Designing a minibinder against the autoproteolytic subunit of DNA polymerase V

The target was the autoproteolytic subunit of a bacterial DNA polymerase V, an error-prone enzyme that copies past DNA damage. The site combined exposed strand edges with a largely hydrophobic patch. All structures and binding effects described here were computed, and none was measured.

Target sequence: MPRGGIRPGQGRKPGFGPYGEPTQVIRVPVSRVGEIKAYLQKPKRPFWPSEIEWLGAASLATPAALPLFEGSVPAGFPSPAEDYAEGTLDLNAYLVEHEAATFYVRVTGESMRDAGILSGDLIAVDRALEARHGDIVLAVLDGQLTVKELYQQPDAVRLLPHNPDYAPILIQPGQELQIWGVVKGVVRKLK

Starting binder, 64 residues: MKITNPPKLKVERKGNKVLLYSEDDPEVPVLEFEIDEEGNVYSESDDVIIKFKSFEELVKLFQQ

Folding the sequences together gives this model.
Amino acid sequence: MPRGGIRPGQGRKPGFGPYGEPTQVIRVPVSRVGEIKAYLQKPKRPFWPSEIEWLGAASLATPAALPLFEGSVPAGFPSPAEDYAEGTLDLNAYLVEHEAATFYVRVTGESMRDAGILSGDLIAVDRALEARHGDIVLAVLDGQLTVKELYQQPDAVRLLPHNPDYAPILIQPGQELQIWGVVKGVVRKLK
Amino acid sequence: MKITNPPKLKVERKGNKVLLYSEDDPEVPVLEFEIDEEGNVYSESDDVIIKFKSFEELVKLFQQ
Repeated sequence: MPRGGIRPGQGRKPGFGPYGEPTQVIRVPVSRVGEIKAYLQKPKRPFWPSEIEWLGAASLATPAALPLFEGSVPAGFPSPAEDYAEGTLDLNAYLVEHEAATFYVRVTGESMRDAGILSGDLIAVDRALEARHGDIVLAVLDGQLTVKELYQQPDAVRLLPHNPDYAPILIQPGQELQIWGVVKGVVRKLK
Repeated sequence: MKITNPPKLKVERKGNKVLLYSEDDPEVPVLEFEIDEEGNVYSESDDVIIKFKSFEELVKLFQQ
């Protein structure tokens, strides 16, 4: 039985995210919804490879102040002035303001590509920060985690992608938007 | 329209799944996680994957 080709998922159909594969919408009798959901709830991805050990809470237990040459600190970041006066930088201290409230998330999509957030990246998310208009946030909408720019004005709330292949998401009456934190930074290993 | 920042969530474990509920609607989970064979708790979408090393770590983050 031939299987249709895999297209890069846009995540626009119900049930797409929990299965990790292309899906399509079907209509089923209401009396059979529970039975169908139970059948489809088999694990689809039992584990990550060992090289990705932990993507959760951040830890600052091991300081690692390393030499900093010709670099500059982006404006608006808290910085340990002592580290910079000696020509060193500890990336954990640079990125993590609230250790108990900061966790890492792996990016798997393309919707923030033009903001420099690429598939495979780690993003540091701080849940102690209050999100403001223009922040990049980790959020839950319609049962799905997403990373987008928050547009928050008195007349409208939207989640904005940084990729022209994706449409802005307008938050409608009756929807619940949960902002789980503000994205503080992006880390990408090249090797 | 309802916006929470940060969320207060009710967390329920059912077998190999962890269900997160909004305090206003306890019948429909807002997000679910899976627990793998090693006890890691993870959720994946089209945009991201998040993974905690244990159920306890997830609870600490969201049931403050």

In the starting model, the binder's first strand paired with the target's backbone from Gln175 to Ile179, while its sixth strand paired at the target's Arg106. Binder Asp47 reached into a polar pocket, and several hydrophobic side chains gathered around the target's Trp180. Each round applied substitutions to the baseline, meaning the best design so far, and a variant was kept only if it improved on it.

Round 1 tried Y42W/K53V, which was predicted to be harmful. Binder Tyr42 had only grazed the target's Arg45, whereas Lys53 had rested against the target's Trp54. A short valine might have lost that contact, but the variant could not be docked reliably, so neither substitution could be singled out.

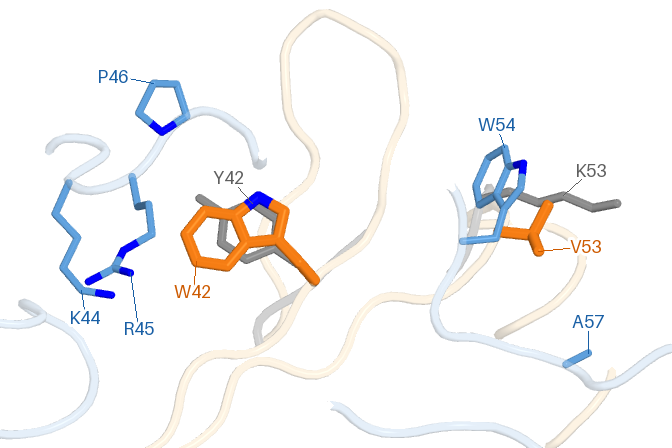
Y42W/K53V laid onto the earlier pose near target Arg45 and Trp54, with old side chains gray, new ones orange and target residues blue. The close-ups each come from a single predicted structure, whose polar contacts are dashed; the description keeps to bonds found in a majority of the models.

In round 2, L31A/E34K/E44K was predicted to be harmless, though no improvement. On the binder's fourth strand, Leu31 had covered the target's Val140, Leu145 and Trp180, and alanine retained only Trp180. Neither new lysine made a lasting contact. Position 31 apparently tolerated a smaller side chain, at least in this combination.

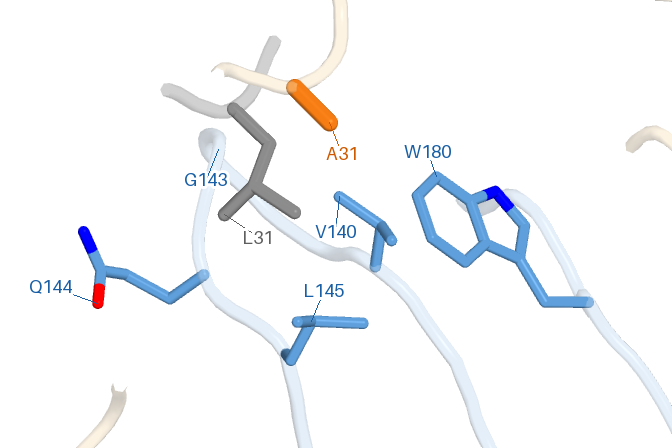
L31A beside target Val140, Leu145 and Trp180.

Round 3 brought M1E/K2V/V48Q and little predicted change. The pose shifted, with binder Glu1 taking over the backbone pairing of position 2, and Val2 facing the target's Val157 and Ile179. Binder Gln48 gave up valine's contacts with the target's Val105 and Leu145 but hydrogen-bonded to Ser111 and Thr146. The new polar contacts may have offset the lost packing.

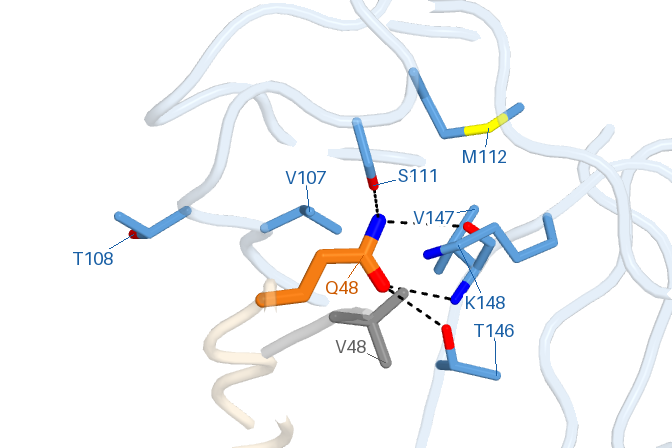
V48Q near target Ser111, Thr146 and Val147, with the old binder laid onto the new pose.

E34D/D46E/I49T, in round 4, was predicted to be harmful. Binder position 34 stayed clear of the target, but Glu46 lost the backbone hydrogen bond from this loop to the target's Gly109. Binder Thr49 kept the strand pairing and hydrogen-bonded to the target's Thr108, yet no longer lay against Trp48 and Arg106. Either the disturbed loop or the smaller, more polar side chain could have been responsible.

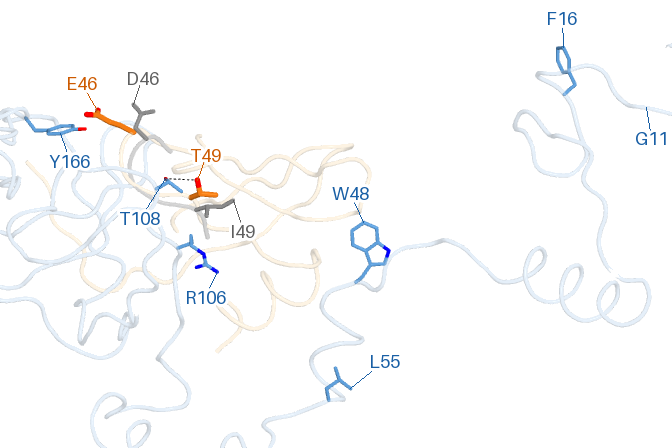
D46E/I49T with target Trp48, Arg106, Thr108 and Tyr166.

Round 5 tested K2R/P6N/K51M, and the set was predicted to be helpful. Binder Arg2 kept its strand pairing and added a salt bridge to the target's Glu176. Binder Pro6 had hardly engaged the target, while Asn6 hydrogen-bonded to Arg127 and to the backbone of Ile179. Unlike proline, asparagine has a backbone NH to donate, which plausibly extended the pairing. Binder Met51 stayed on the target's Trp48 but left Leu55. All three entered the baseline, with their separate contributions unknown.

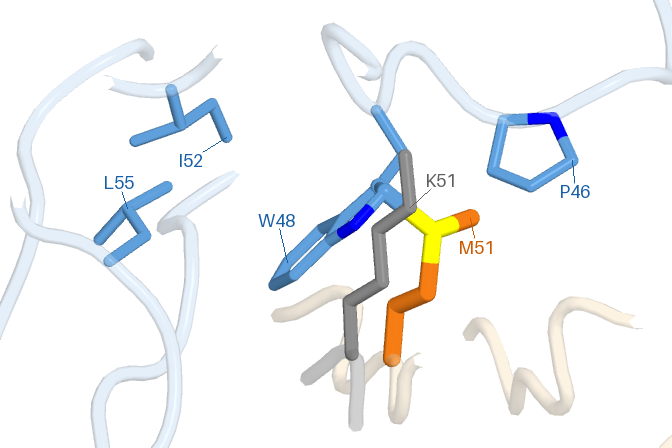
K51M near target Pro46, Trp48 and Leu55.

For round 6, I3L/D46I/V48E was predicted to be very harmful. Binder Leu3 lost touch with the target's Val157, and Ile46 left Gly109 for Leu141, Gln144 and Ile169. Binder Glu48 formed a salt bridge with the target's Lys148 but abandoned Val105, Leu145 and Val147. Since glutamine had been tolerated there, polarity alone seemed an insufficient explanation. An extra charge beside binder Asp47, or the rearranged loop, may have been the cost.

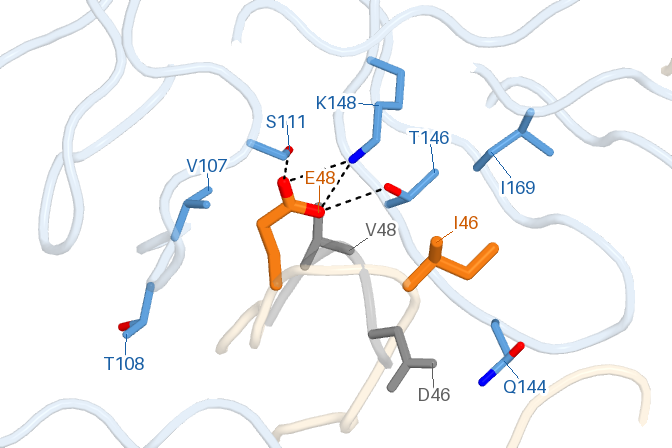
D46I/V48E near target Gln144, Thr146 and Lys148, with the old binder laid onto the new pose.

Round 7 paired D46Q/F62P, also very harmful in the prediction. Binder Asp46 had held the loop against the target's Gly109, and Phe62 had touched Arg127 and Trp180. No dependable complex emerged. Proline removes the aromatic ring and tends to disrupt a helix, although another disturbance at position 46 could equally have mattered.

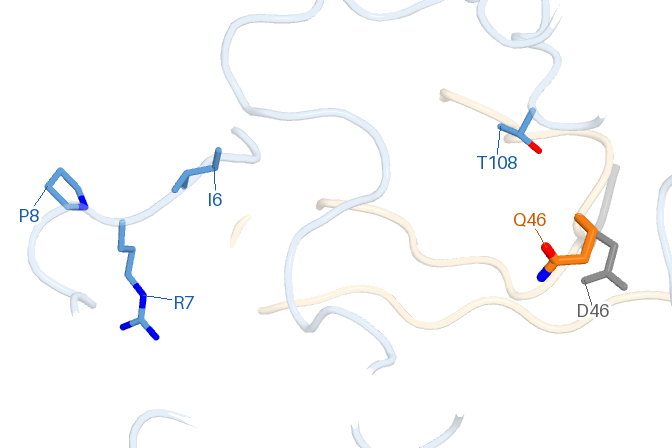
D46Q with target Ile6, Arg7, Pro8 and Thr108.

The substitutions in round 8 were K17F/Y42D, predicted to be strongly harmful. Neither binder residue had a persistent target contact in the baseline, and the variant's placement was uncertain, so contacts did not explain the result. Aspartate is a poor strand former and might have weakened the binder's own sheet.

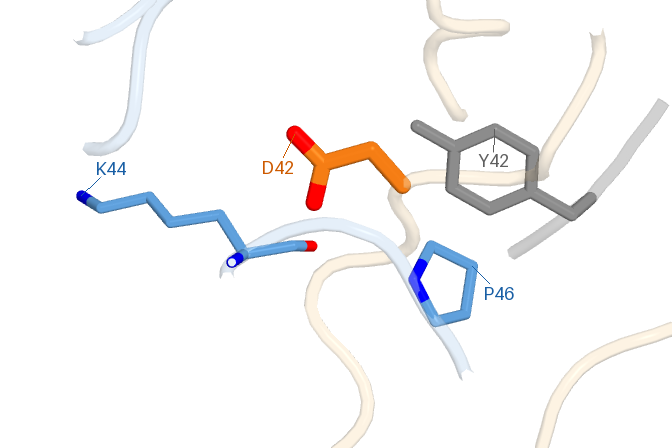
Y42D laid onto the earlier pose near target Lys44 and Pro46.

Round 9, L9I/K17A/I49M, was predicted to be harmful. Binder Ile9 lost leucine's contact with the target's Trp180, while position 17 remained off the interface. Binder Met49 preserved the backbone pairing but traded the target's Pro46 and Thr108 for Trp48. Weaker coverage of Trp180 or a poorer fit at position 49 were both reasonable explanations.

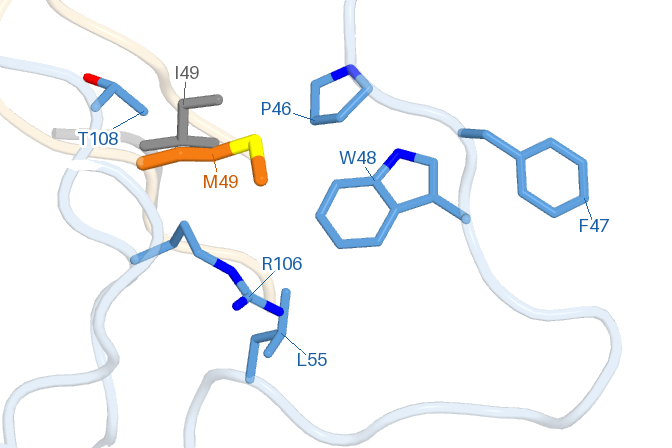
I49M among target Pro46, Trp48, Arg106 and Thr108.

With I3V/L9Y/L31I, round 10 was predicted to be helpful. Binder Val3 retained the target's Val157, Leu177 and Ile179. Binder Tyr9 both lay against and hydrogen-bonded to the target's Gln178 and Trp180, as an aromatic ring with a hydroxyl can. Binder Ile31 exchanged the target's Gln144 for Val140 and Gly143 while keeping Leu145 and Trp180. The fit around Trp180 probably improved, and the three substitutions joined the baseline together.

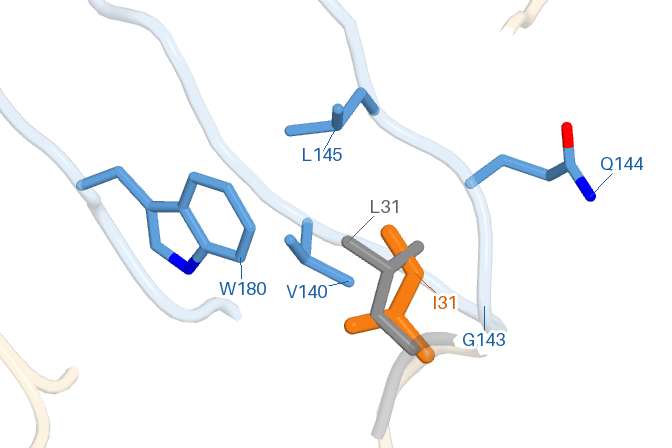
L31I beside target Val140, Gly143, Leu145 and Trp180.

Round 11 introduced R2A/D47R, which was predicted to be severely harmful. Binder Ala2 lost the salt bridge to the target's Glu176 and part of the strand pairing. Binder Asp47 had hydrogen-bonded to the target's Thr108, Gly109, Ser111, Thr146 and Val147 and formed a salt bridge with Lys148. Arginine surrendered all of this and leaned on the target's Tyr166 instead. A long positive side chain in a pocket suited to a small carboxylate was the likelier cause, though it was not tested alone.

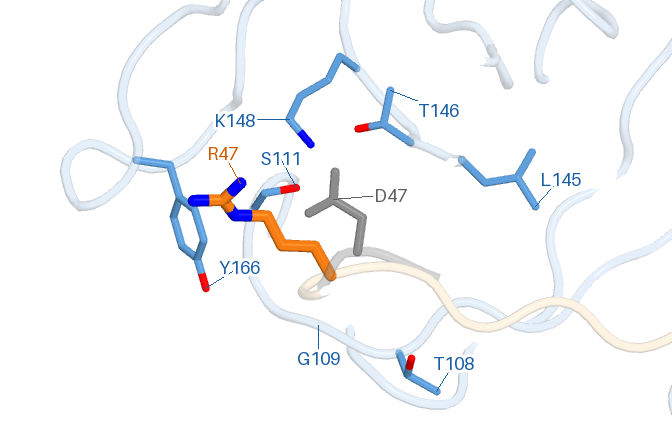
D47R with target Ser111, Thr146, Lys148 and Tyr166.

In round 12, F52L/E57Q came out as very harmful in the model. Binder position 52 merely brushed the target before and after, and Gln57 lost glutamate's contact with the target's Trp54. Those local changes hardly accounted for the effect. Binder Ile31, Ser45 and Asp46 also lost contacts, suggesting that Phe52 might have supported the fold that positioned them.

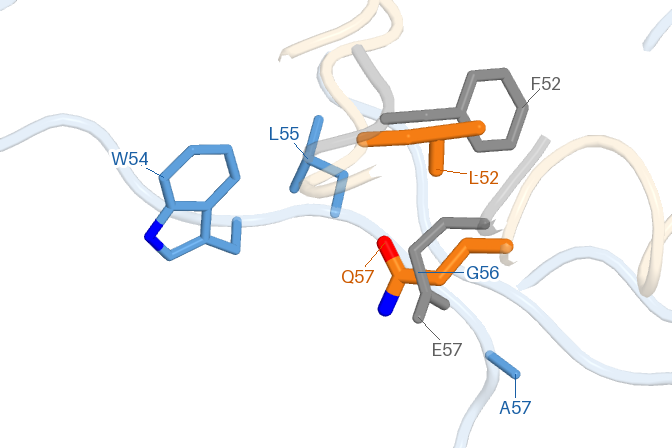
F52L/E57Q near target Trp54 and Leu55.

N40Y/Y42W followed in round 13 and was predicted to be helpful. On the binder's fifth strand, Tyr40 reached the target's Arg45, where asparagine had made no stable contact, and Trp42 spread across the target's Pro43, Lys44, Arg45 and Pro46. Aromatic faces suit proline rings and long basic side chains. Binder Glu37 also gained a salt bridge to the target's Lys42, and the pair became part of the baseline. Y42W had appeared in round 1 as well, so that loss may have reflected K53V or the different background.

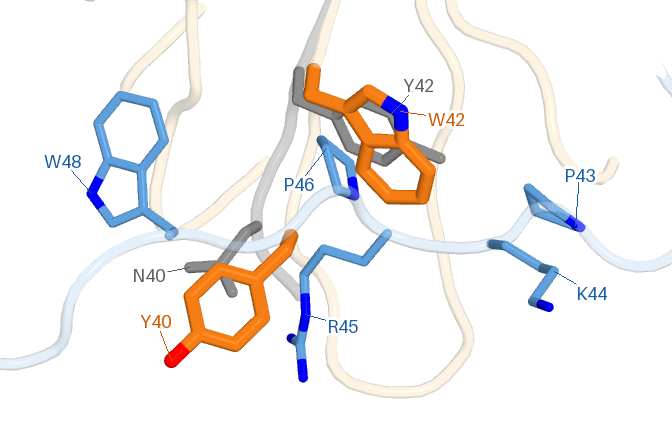
N40Y/Y42W beside the target loop from Pro43 to Pro46.

Round 14 tried V11I/L19Y/E23P, predicted to be harmless. None of these binder positions engaged the target before or after, which probably explained the tolerance. Binder Asn6 lost its hydrogen bond to the backbone of the target's Arg127 without an evident penalty.

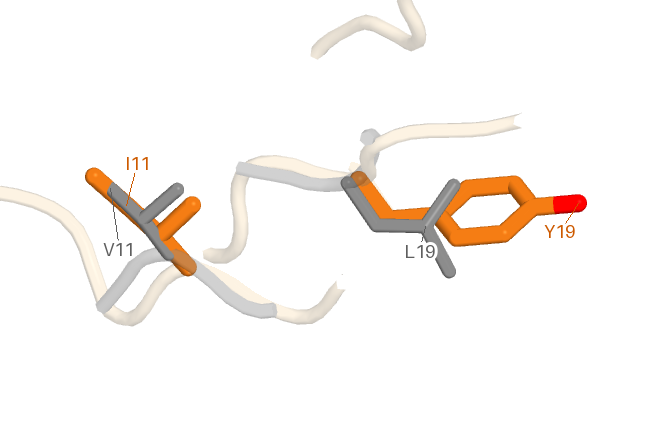
V11I/L19Y, with no target residue close enough to be drawn.

For M1G/S22L/I35V in round 15, the prediction was essentially unchanged. Binder Gly1 replaced methionine's packing on the target's Val157 and Ile171 with a backbone hydrogen bond to Gln172. Binder positions 22 and 35 stayed at the fringe, skimming the target's Gln178 and Pro43 respectively.

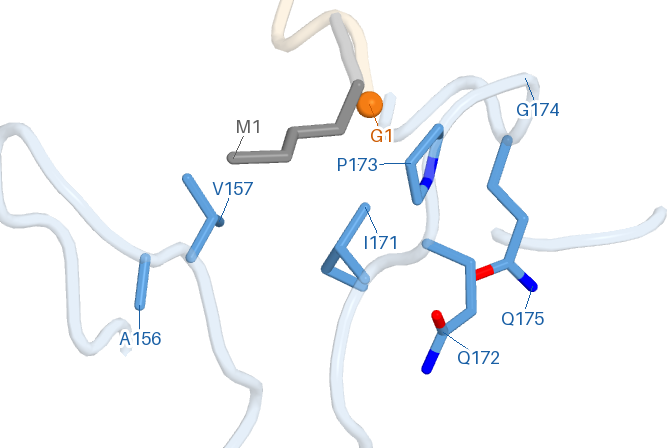
M1G near target Val157, Ile171 and Gln172.

Round 16 combined M1G/N16D/L20F and was predicted to be harmless too. Binder Gly1 made the same exchange, Asp16 slipped off the target's Pro43, and Phe20 took over leucine's contact with Trp180. Binder Pro7 lost that tryptophan, so the larger ring seemed to redistribute packing without improving it.

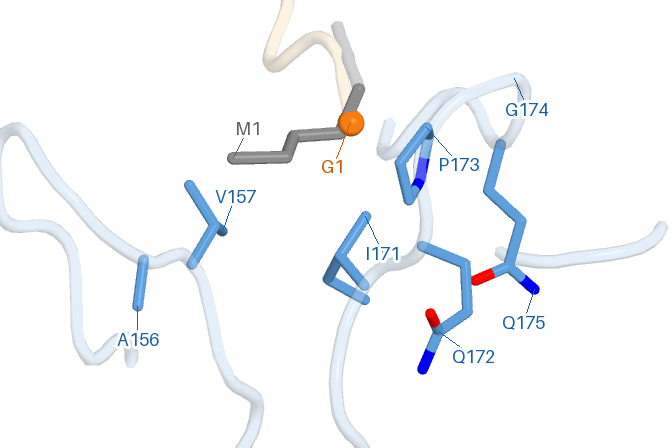
M1G beside target Val157 and the loop from Ile171 to Gln175.

Round 17 restored three starting residues with R2K/I31L/Y40N, a set predicted to be harmful. Binder Lys2 lacked the salt bridge to the target's Glu176, Leu31 moved away from Val140 and Gly143, and Asn40 let go of Arg45. Salt bridges from binder Glu37 and Glu38 to the target's basic loop vanished too, even with Trp42 still present. At least one of the three earlier substitutions therefore appeared to matter.

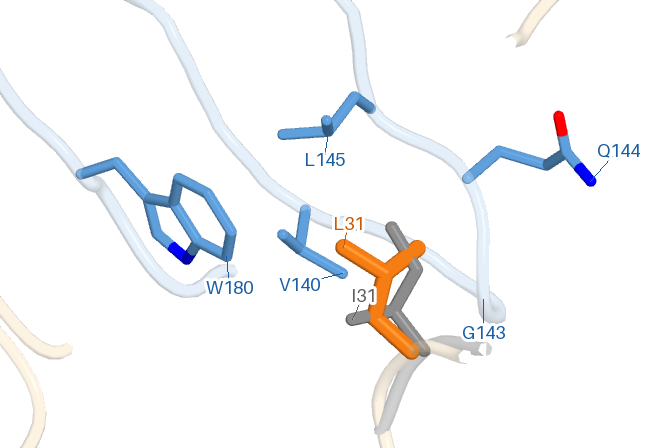
I31L with target Val140, Gly143, Gln144 and Trp180.

M1G/S22L/E37D, in round 18, was predicted to be neutral. Binder Gly1 again bonded to the backbone of the target's Gln172, and Leu22 remained peripheral. Binder Asp37 preserved the salt bridge to the target's Lys42, suggesting that either acidic side chain could serve.

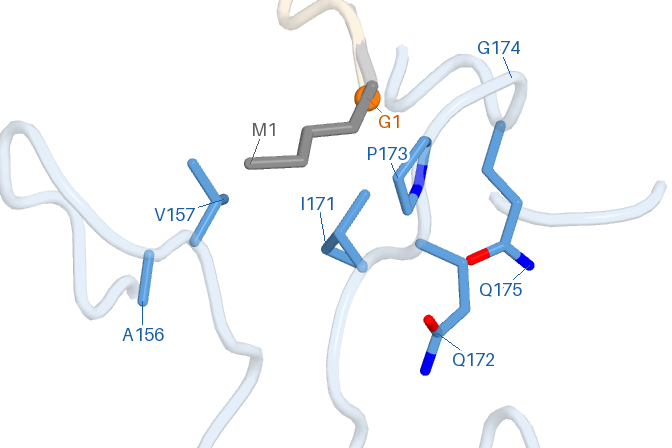
M1G with target Ala156, Val157, Ile171 and Gln172.

The best design overall was the round 13 baseline, carrying K2R/I3V/P6N/L9Y/L31I/N40Y/Y42W/K51M. It was predicted to bind far better than the start, with a confidently modelled interface.

Final sequence: MRVTNNPKYKVERKGNKVLLYSEDDPEVPVIEFEIDEEGYVWSESDDVIIMFKSFEELVKLFQQ

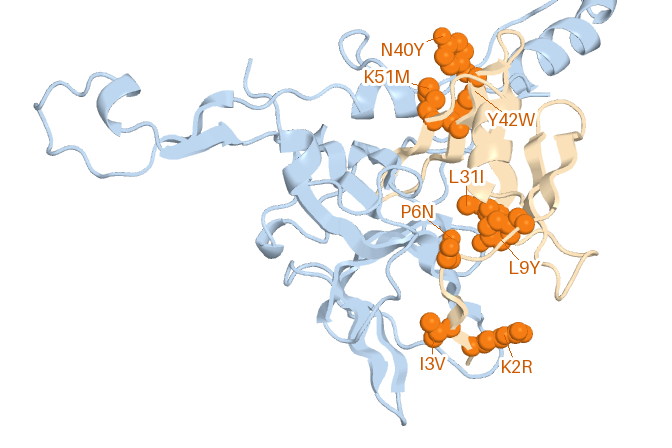
The final complex, with the target pale blue, the binder pale orange and side chains that differ from the start as orange spheres.

Taken together, the predictions favored a binder that paired with both target strand edges, through positions 2 to 6 and position 49. They favored arginine at binder position 2 for the target's Glu176, a small branched residue at 3, asparagine at 6 and isoleucine at 49. The target's Trp180 was best served by tyrosine at binder position 9 and hydrophobic residues at 20, 31, 33 and 62. Binder Asp47 suited the pocket around the target's Ser111, Thr146 and Lys148, with Val48 and Ile50 covering the adjacent nonpolar surface. The target's Lys42 to Pro46 loop preferred aromatics at binder positions 40 and 42, with acidic residues nearby. Binder position 1 was permissive.

The predictions argued against a positive charge at binder position 47, a negative one at 42 or 48, proline at 62, and replacing Asp46, Ile49 or Phe52. Each of those changes came bundled with others, so the warnings applied most firmly to the combinations tested.